An exposed phenylalanine projects from a helix of the target, an HPt domain-containing protein from Pedobacter, into an aromatic cluster on a nanobody. Around it lies a largely helical surface where hydrophobic side chains are bordered by polar and acidic ones. All structures and binding effects described here are computed, not measured.

Target sequence: MPQPNSYTAPEYEYIDLSYIETLSNGDLAFEKEIVEIFIDQILEDLHLLNTNFNEGNFNQLKQSAHYMLPSISILGLENKLKTELEALDTLDAPYKILKKHVHTITMVCQKARKEAISLVHTL

Starting nanobody: QLQLVESGGGLVQAGGSLRLSCTASGSAFLMGWFRQGPGKEREFVAVISTKSGSTYYVDSVKGRFTISRDNAKNTLYLQMNSLKSEDTAVYYCAALPEKSKPEFYWGKGTRVTVSS

Here is the predicted structure of the unmutated complex.
Amino acid sequence: MPQPNSYTAPEYEYIDLSYIETLSNGDLAFEKEIVEIFIDQILEDLHLLNTNFNEGNFNQLKQSAHYMLPSISILGLENKLKTELEALDTLDAPYKILKKHVHTITMVCQKARKEAISLVHTL
Amino acid sequence: QLQLVESGGGLVQAGGSLRLSCTASGSAFLMGWFRQGPGKEREFVAVISTKSGSTYYVDSVKGRFTISRDNAKNTLYLQMNSLKSEDTAVYYCAALPEKSKPEFYWGKGTRVTVSS
């Protein structure tokens, strides 16, 4: 009979839990609920972000990026996405650059979501 | 600055009910209730996502407490049923703002006392 893997949750490449641990003050049930909220909301946020970009609705693209800020900050993604979010906030970059930023935001958030799902299983 | 004002606290007998309200001065991503009992640390009670309406509760209140929100009034509610003496606490409304670095903003609290 194989031994259960004694492996603990791996180090996360994208999410940083230091902020949510401060908010939770050691309450693991609360931490789990916040992470589950992120898992649920980020897909809708990304869909809206990409739809607004693809349809050329740039004022709404800015709003979509703003709506994502709390989720991005809660799981510590702000430092990884600072350049991209600032560009969408100002709309101060050429279309080709905004396209790259939307793609980067999408990729980072999707990978962060995968890590968040793994985290919930350890809680 | 997001401001939160709680109301609805009071004295109630065990088994009774109370409804707490919290009015927010602006938009929030997440709103919730925390409580601090005599000689205890502040603990999570319930939270609601303002976008999806999803709710989450600490195990000790599941089935007895209901969190809800009136989006039009920026008002958060906590319906507390089947109250027990261990529910005695100061209840705090808390919110994470939508457009700034998320940091919980807290109300001043409303006292709930459950007598036997």
């Amino acid at each position: 009979m194989p031994q259960p893997n004694s492996y603990t949750a791996p180090e996360y490449e994208y999410i940083d839990l230091s902020y949510i641990e401060t908010l939770s003050n050691g309450d693991l049930a609360f931490e789990k609920e916040i992470v589950e909220i992120f898992i649920d909301q980020i897909l809708e946020d990304l869909h809206l972000l990409n739809t607004n970009f693809n349809e050329g609705n740039f004022n709404q693209l800015k709003q979509s990026a703003h709506y994502m800020l709390p989720s991005i900050s809660i799981l510590g993604l702000e430092n990884k996405l600072k350049t991209e979010l600032e560009a969408l906030d100002t709309l101060d970059a050429p279309y080709k650059i905004l396209k790259k930023h939307v793609h980067t935001i999408t990729m980072v958030c999707q990978k962060a979501r995968k890590e968040a799902i793994s985290l919930v299983h350890t809680l | 600055q997001l401001q939160l004002v709680e109301s609805g606290g009071g004295l109630v007998q065990a088994g009774g009910s109370l409804r707490l309200s919290c009015t927010a001065s602006g938009s929030a991503f997440l709103m919730g209730w925390f409580r601090q009992g005599p000689g205890k640390e502040r603990e999570f009670v319930a939270v609601i996502s303002t976008k999806s309406g999803s709710t989450y509760y600490v195990d000790s209140v599941k089935g007895r407490f209901t969190i809800s929100r009136d989006n039009a009034k920026n008002t958060l509610y906590l319906q507390m049923n089947s109250l027990k003496s261990e529910d005695t606490a100061v209840y705090y409304c808390a919110a994470l703002p939508e457009k700034s670095k998320p940091e919980f903003y807290w109300g001043k609290g409303t006292r709930v006392t459950v007598s036997s």

Numbering runs sequentially along each chain and follows no antibody scheme. The phenylalanine is target F30, and it meets binder F34, F44 and F104. Each design is compared with the parent sequence, the best one so far, which is initially the starting nanobody.

The first design combines F29R and E98L. Binder F29, in CDR1, rests against target Q41, P70 and I74, while E98, in CDR3, lies against target Y67. The predicted effect on affinity is detrimental. The model finds no reliable placement for the variant. A charge probably suits the nonpolar P70 and I74 poorly, but either mutation could be responsible.

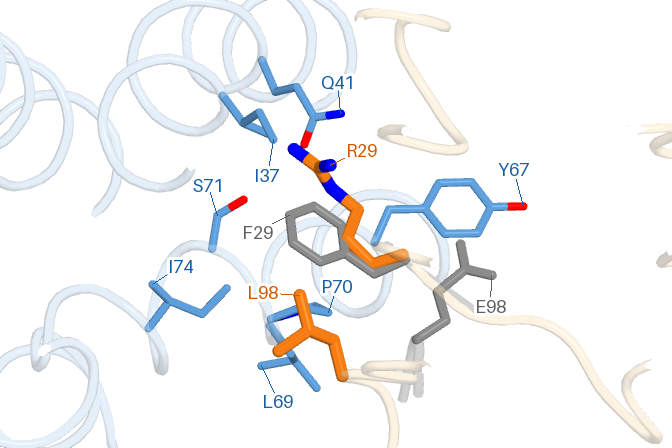
F29R and E98L overlaid on the parent pose, with old side chains gray, new ones orange, and target residues including Q41, Y67, P70 and I74 blue. These views use one predicted model apiece and draw its polar contacts as dashes; the text goes by what most predictions agree on, which may be fewer bonds.

K51V alters a CDR2 lysine that forms a salt bridge with target D45 and a hydrogen bond to the backbone of target Y67. The mutation is predicted to be a setback. Its bound geometry is uncertain, but valine has neither the charge nor the reach to reproduce those interactions.

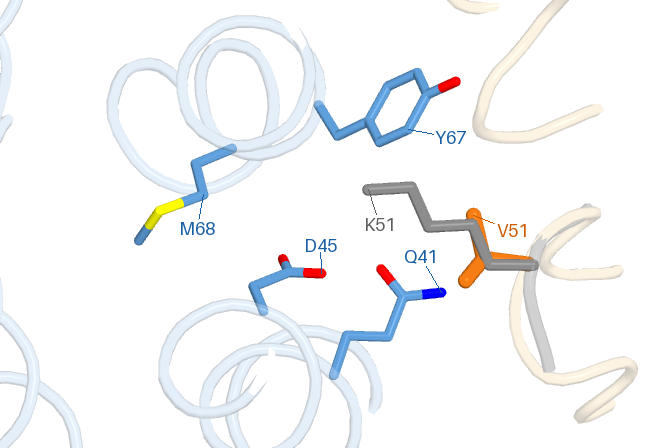
K51V overlaid on the parent pose, near target D45 and Y67.

K101N and F104L both fall in CDR3, where K101 has no persistent partner and F104 touches target L23 and F30. In modelled binding, the variant is improved. N101 hydrogen-bonds to target S73 through its backbone and to S73 and E78 through its side chain, while L104 keeps the F30 contact. Binder F44 also gains contacts with target D27 and A29. The added polar network may explain the gain, though neither mutation is tested alone. Both enter the parent sequence.

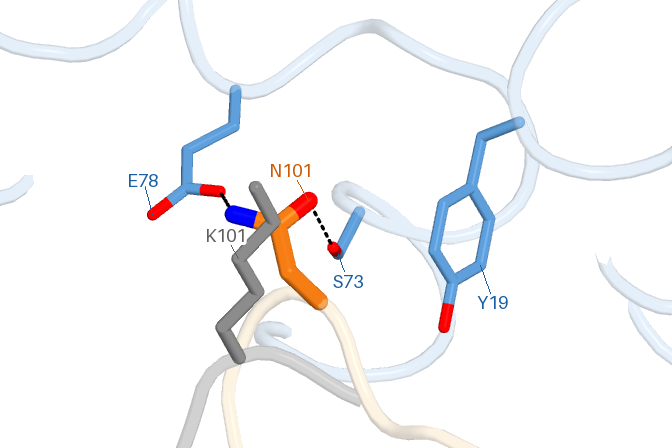
K101N beside target Y19, S73 and E78.

N101Y replaces the asparagine now bonded to target S73 and E78. With this mutation, the complex is expected to form less readily. Y101 finds no lasting contact, although binder F29 regains its contact with target Q41. The large ring apparently cannot use the polar site that accommodates a compact amide.

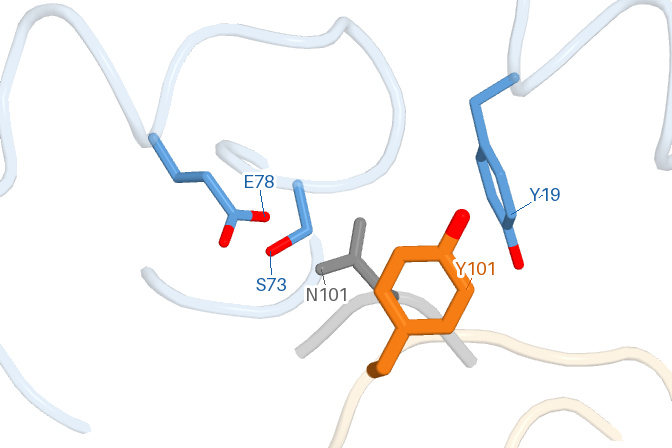
N101Y with target Y19, S73 and E78.

The next design pairs F29Y with P102V. In the parent sequence, F29 touches target P70 and I74, and P102 lies against target Y19 while hydrogen-bonding to it through the backbone. The prediction: a worse binder. Y29 keeps its packing and adds a hydrogen bond to target S71, but V102 retains only the backbone bond. Binder S100 and N101 lose bonds to target E78, and N101 its backbone bond to S73, suggesting that disturbance of CDR3 outweighs the new interaction.

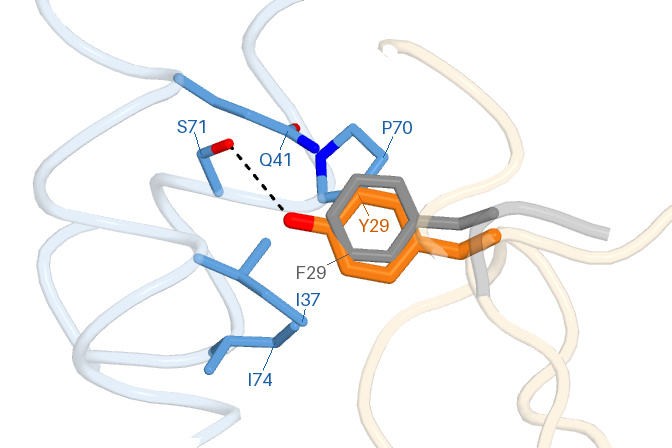
F29Y near target P70, S71 and I74.

S49Y and K51V together alter CDR2. S49 hydrogen-bonds to target Q41, and K51 engages target D45 and Y67. The bottom line is much poorer predicted binding, with no dependable pose. Valine again removes the positive charge, and tyrosine may crowd the space beside Q41, though its share is not isolated.

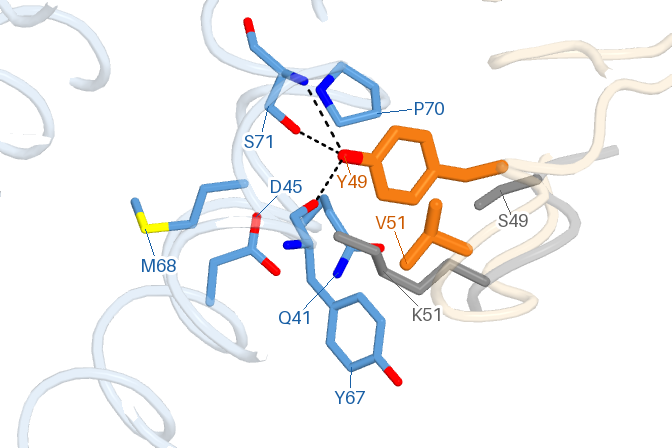
S49Y and K51V near target Q41, D45 and Y67.

Y56V affects a tyrosine just past CDR2 that lies across target E33 and I37 and hydrogen-bonds to D40. The expected effect on affinity is strongly detrimental. No convincing complex emerges. A short, branched side chain presumably cannot replace either the ring's broad surface or the hydroxyl at its tip.

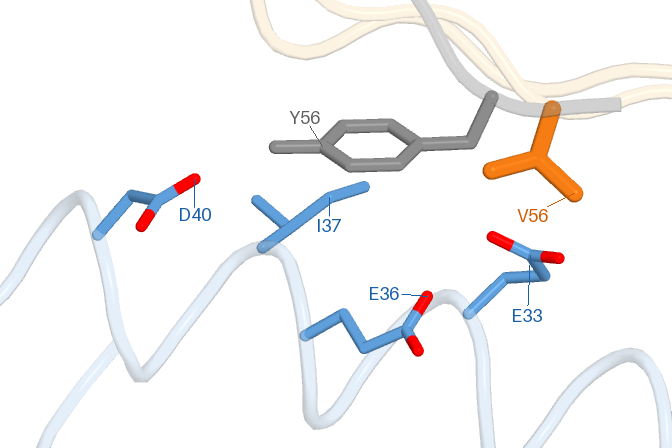
Y56V opposite target E33, I37 and D40.

F29R now appears with S52G. Binder F29 covers target P70 and I74, whereas S52 only grazes target Q41. The pair is predicted to be a major setback, and the binding mode is unresolved. Both designs containing R29 fare poorly, consistent with a cost for burying charge, but each carries a second mutation. Here glycine may also loosen CDR2.

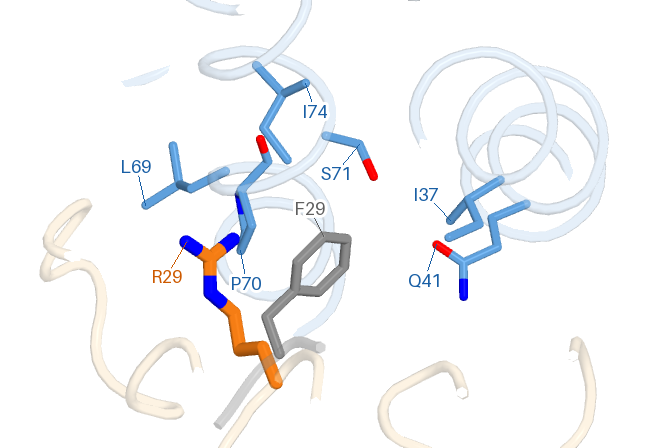
F29R overlaid on the parent pose, near target I37, P70 and I74.

K51Y puts an aromatic ring in place of the lysine that pairs with target D45 and contacts Y67. In computed binding, the variant is severely impaired. It cannot be placed with confidence. Tyrosine could in principle stack with Y67, but that seems no substitute for a positive charge near D45.

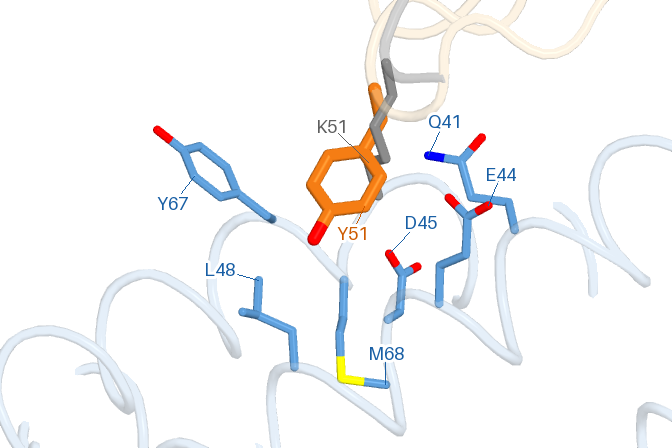
K51Y among target D45, L48 and Y67.

F29V and S100Y change separate loops. F29 sits against target P70 and I74, and S100 hydrogen-bonds to target E78. If the binder takes both mutations, its complex is predicted to form far less readily. Without a trustworthy pose the cause is conjectural: valine may underfill the hydrophobic patch, and tyrosine may be too long to preserve the serine's bond.

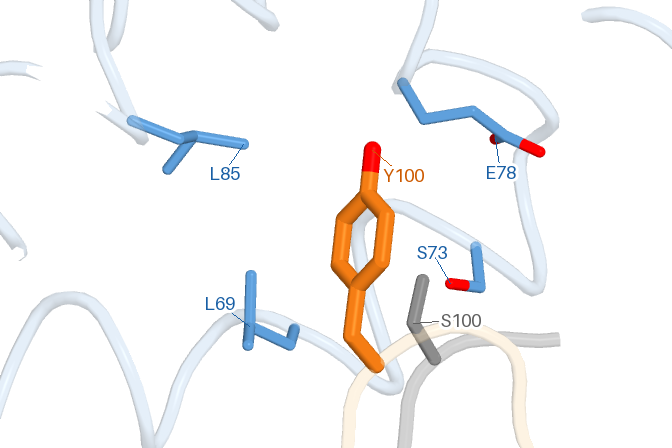
S100Y near target L69, S73 and E78.

P102G replaces the proline that leans on target Y19 and bonds to it through the backbone. The computed result: a much worse binder, with no well-defined placement. Glycine could still make a backbone bond, so the likelier costs are lost packing surface and greater flexibility in CDR3.

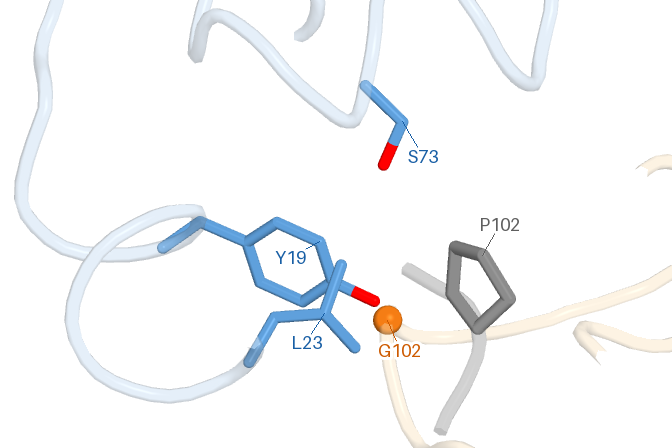
P102G overlaid on the parent pose, with target Y19, L23 and S73.

K51D reverses the charge of the side chain that reaches target D45 and Y67. The upshot is far poorer predicted binding. The model settles on no clear arrangement, but an aspartate would be expected to repel D45. Aliphatic, aromatic and acidic replacements thus all point to a need for positive charge.

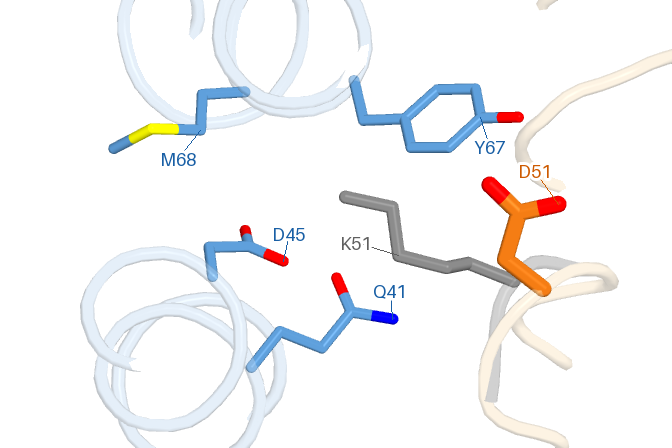
K51D overlaid on the parent pose, near target D45 and Y67.

L30D and N101F alter a CDR1 leucine that touches target I37 and the asparagine bonded to target S73 and E78. Their modelled effect on affinity is highly detrimental, and the geometry is uncertain. Either mismatch could contribute, since aspartate brings charge to a hydrophobic contact and phenylalanine offers no side-chain hydrogen bonds to a polar one.

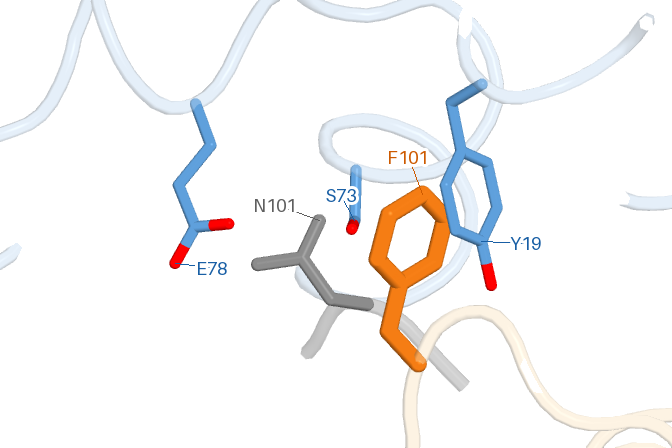
N101F overlaid on the parent pose, with target Y19, S73 and E78.

E98Y changes a glutamate that, in the current parent sequence, only brushes target P70. The mutation is predicted to be an improvement. Y98 packs against target Y67 and P70, and its backbone hydrogen-bonds to H66. Binder P102 also gains contact with P70, although K51 loses its hold on Y67. The ring probably covers nonpolar surface that glutamate uses poorly. E98Y joins the parent sequence.

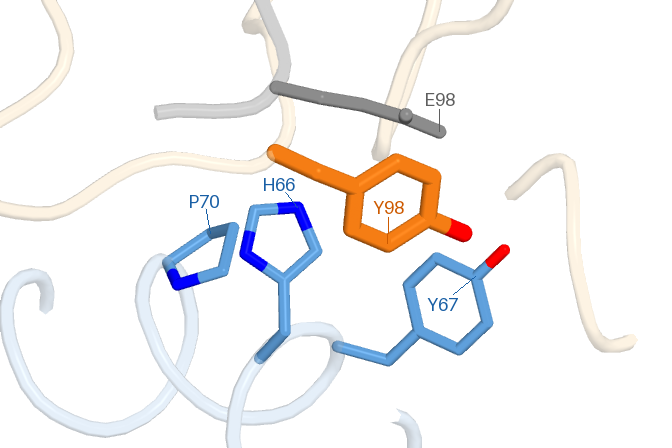
E98Y beside target H66, Y67 and P70.

S49N and K51R revisit CDR2, where S49 bonds to target Q41 and K51 now holds only its salt bridge to target D45. In predicted binding, this variant is improved. N49 preserves the Q41 bond, and R51 keeps the salt bridge while lying against target Y67. Binder F29 and Y98 add packing with target Q41 and H66, respectively. Arginine plausibly supplies both charge and a flat contact surface, but the credit cannot be divided. Both mutations are carried forward.

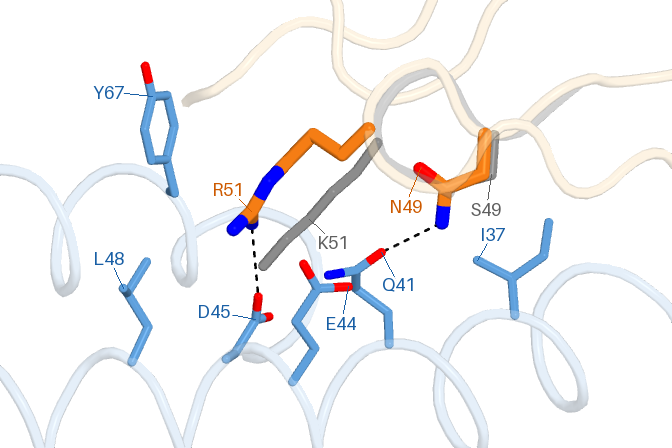
S49N and K51R near target Q41, D45 and Y67.

N101K restores the starting residue at a position where asparagine now retains only its backbone bond to target S73. With this mutation, the complex is expected to form more readily. K101 makes backbone hydrogen bonds to target Y19 and S73 and also rests against Y19. Because the same lysine has no steady partner in the starting nanobody, its value seems to depend on the surrounding mutations, which may reposition the loop. K101 returns to the parent sequence.

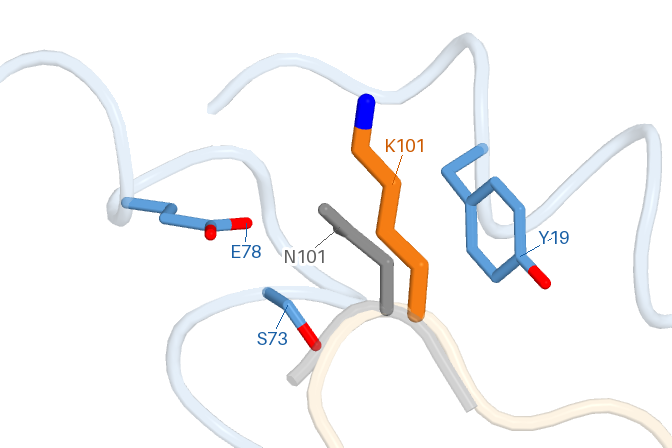
N101K with target Y19, S73 and E78.

K99T changes a CDR3 lysine that just skims target L69, P70 and S73. The prediction: a far worse binder. T99 skims the same residues, so its own contacts do not explain the result. Elsewhere, binder K101 loses its interactions with target Y19 and S73, while L96 and P102 gain packing. A beta-branched residue may shift the loop's conformation.

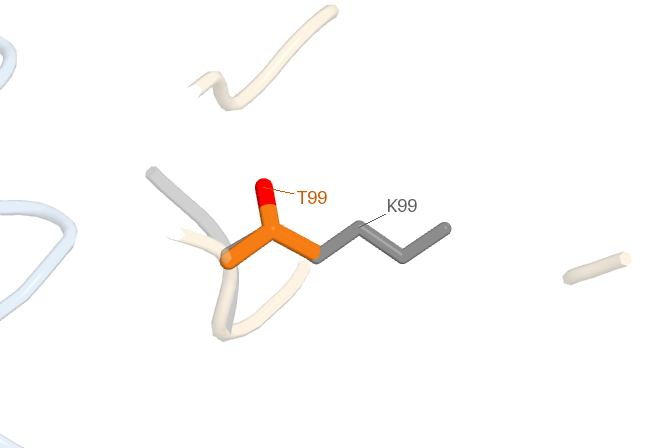
K99T, with no target residue close enough to be drawn.

P102M replaces a proline that now touches target P70 and I74 and keeps its backbone bond to Y19. The bottom line is much poorer modelled binding. M102 retains that bond and packs against Y19 and P70, but binder K101 loses Y19, and Y98 no longer packs against target H66. Together with the valine and glycine designs, this suggests that proline's constrained backbone helps position its neighbors.

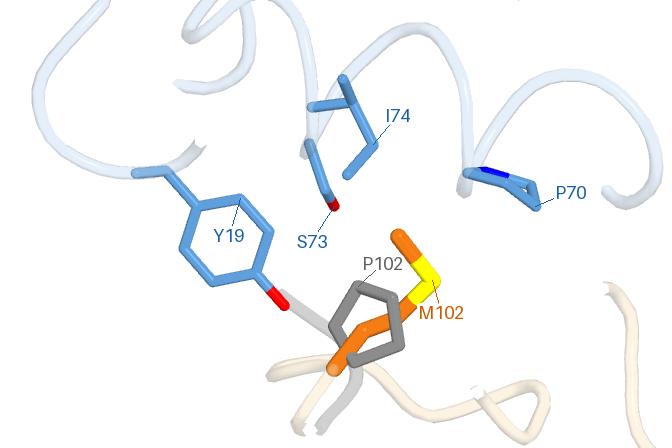
P102M among target Y19, P70, S73 and I74.

Y56F and K101I alter the tyrosine that meets target E33, I37 and D40 and the lysine that engages target Y19 and S73. The predicted effect on affinity is strongly detrimental. F56 keeps the packing but lacks the hydroxyl for D40, and I101 makes no stable contact as neighboring CDR3 interactions rearrange. Both losses may matter, in unknown proportion.

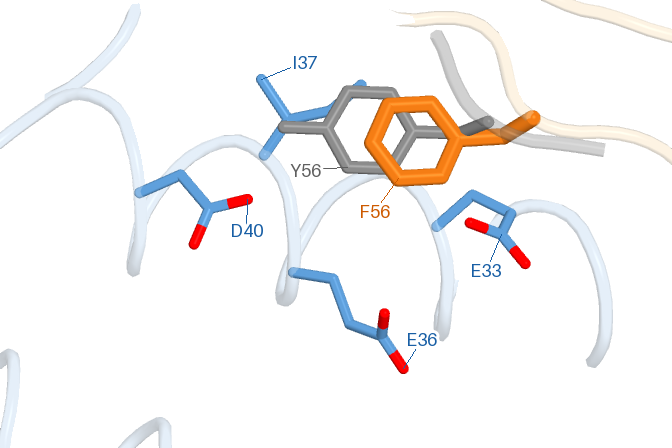
Y56F opposite target E33, I37 and D40.

The best design overall is the parent sequence reached with N101K. It differs from the start by S49N, K51R, E98Y and F104L, has a confidently modelled interface, and is predicted to bind far better.

Final sequence: QLQLVESGGGLVQAGGSLRLSCTASGSAFLMGWFRQGPGKEREFVAVINTRSGSTYYVDSVKGRFTISRDNAKNTLYLQMNSLKSEDTAVYYCAALPYKSKPELYWGKGTRVTVSS

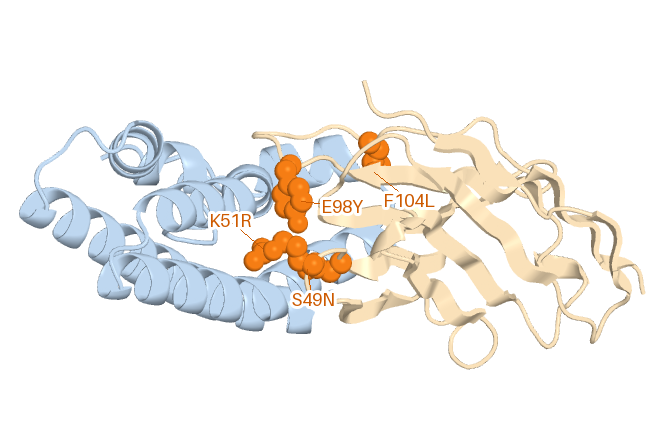
The final complex, with the target pale blue, the binder pale orange, and side chains that differ from the start as orange spheres.

The predictions favor a binder that covers the target's nonpolar surface with hydrophobic side chains. Binder F34, F44 and L104 gather around target F30, F29 and L30 meet target I37, and an aromatic ring at 98 spans target H66, Y67 and P70. Around this core, they favor matched polar partners: a long cation at binder position 51 for target D45, a compact hydrogen-bonding residue at 49 for Q41, serine at 100 for E78, and tyrosine at 56, whose ring covers E33 and I37 while its hydroxyl reaches D40.

In CDR3, the models prefer K99, K101 and P102 in the final context, apparently because this combination presents the backbone to target Y19 and S73. They disfavor losing the positive charge at 51, shrinking Y56, replacing P102, placing threonine at 99, or putting aromatic or branched hydrophobic residues at 101. Charge at 29 or 30 also looks unfavorable, though that evidence comes only from paired mutations.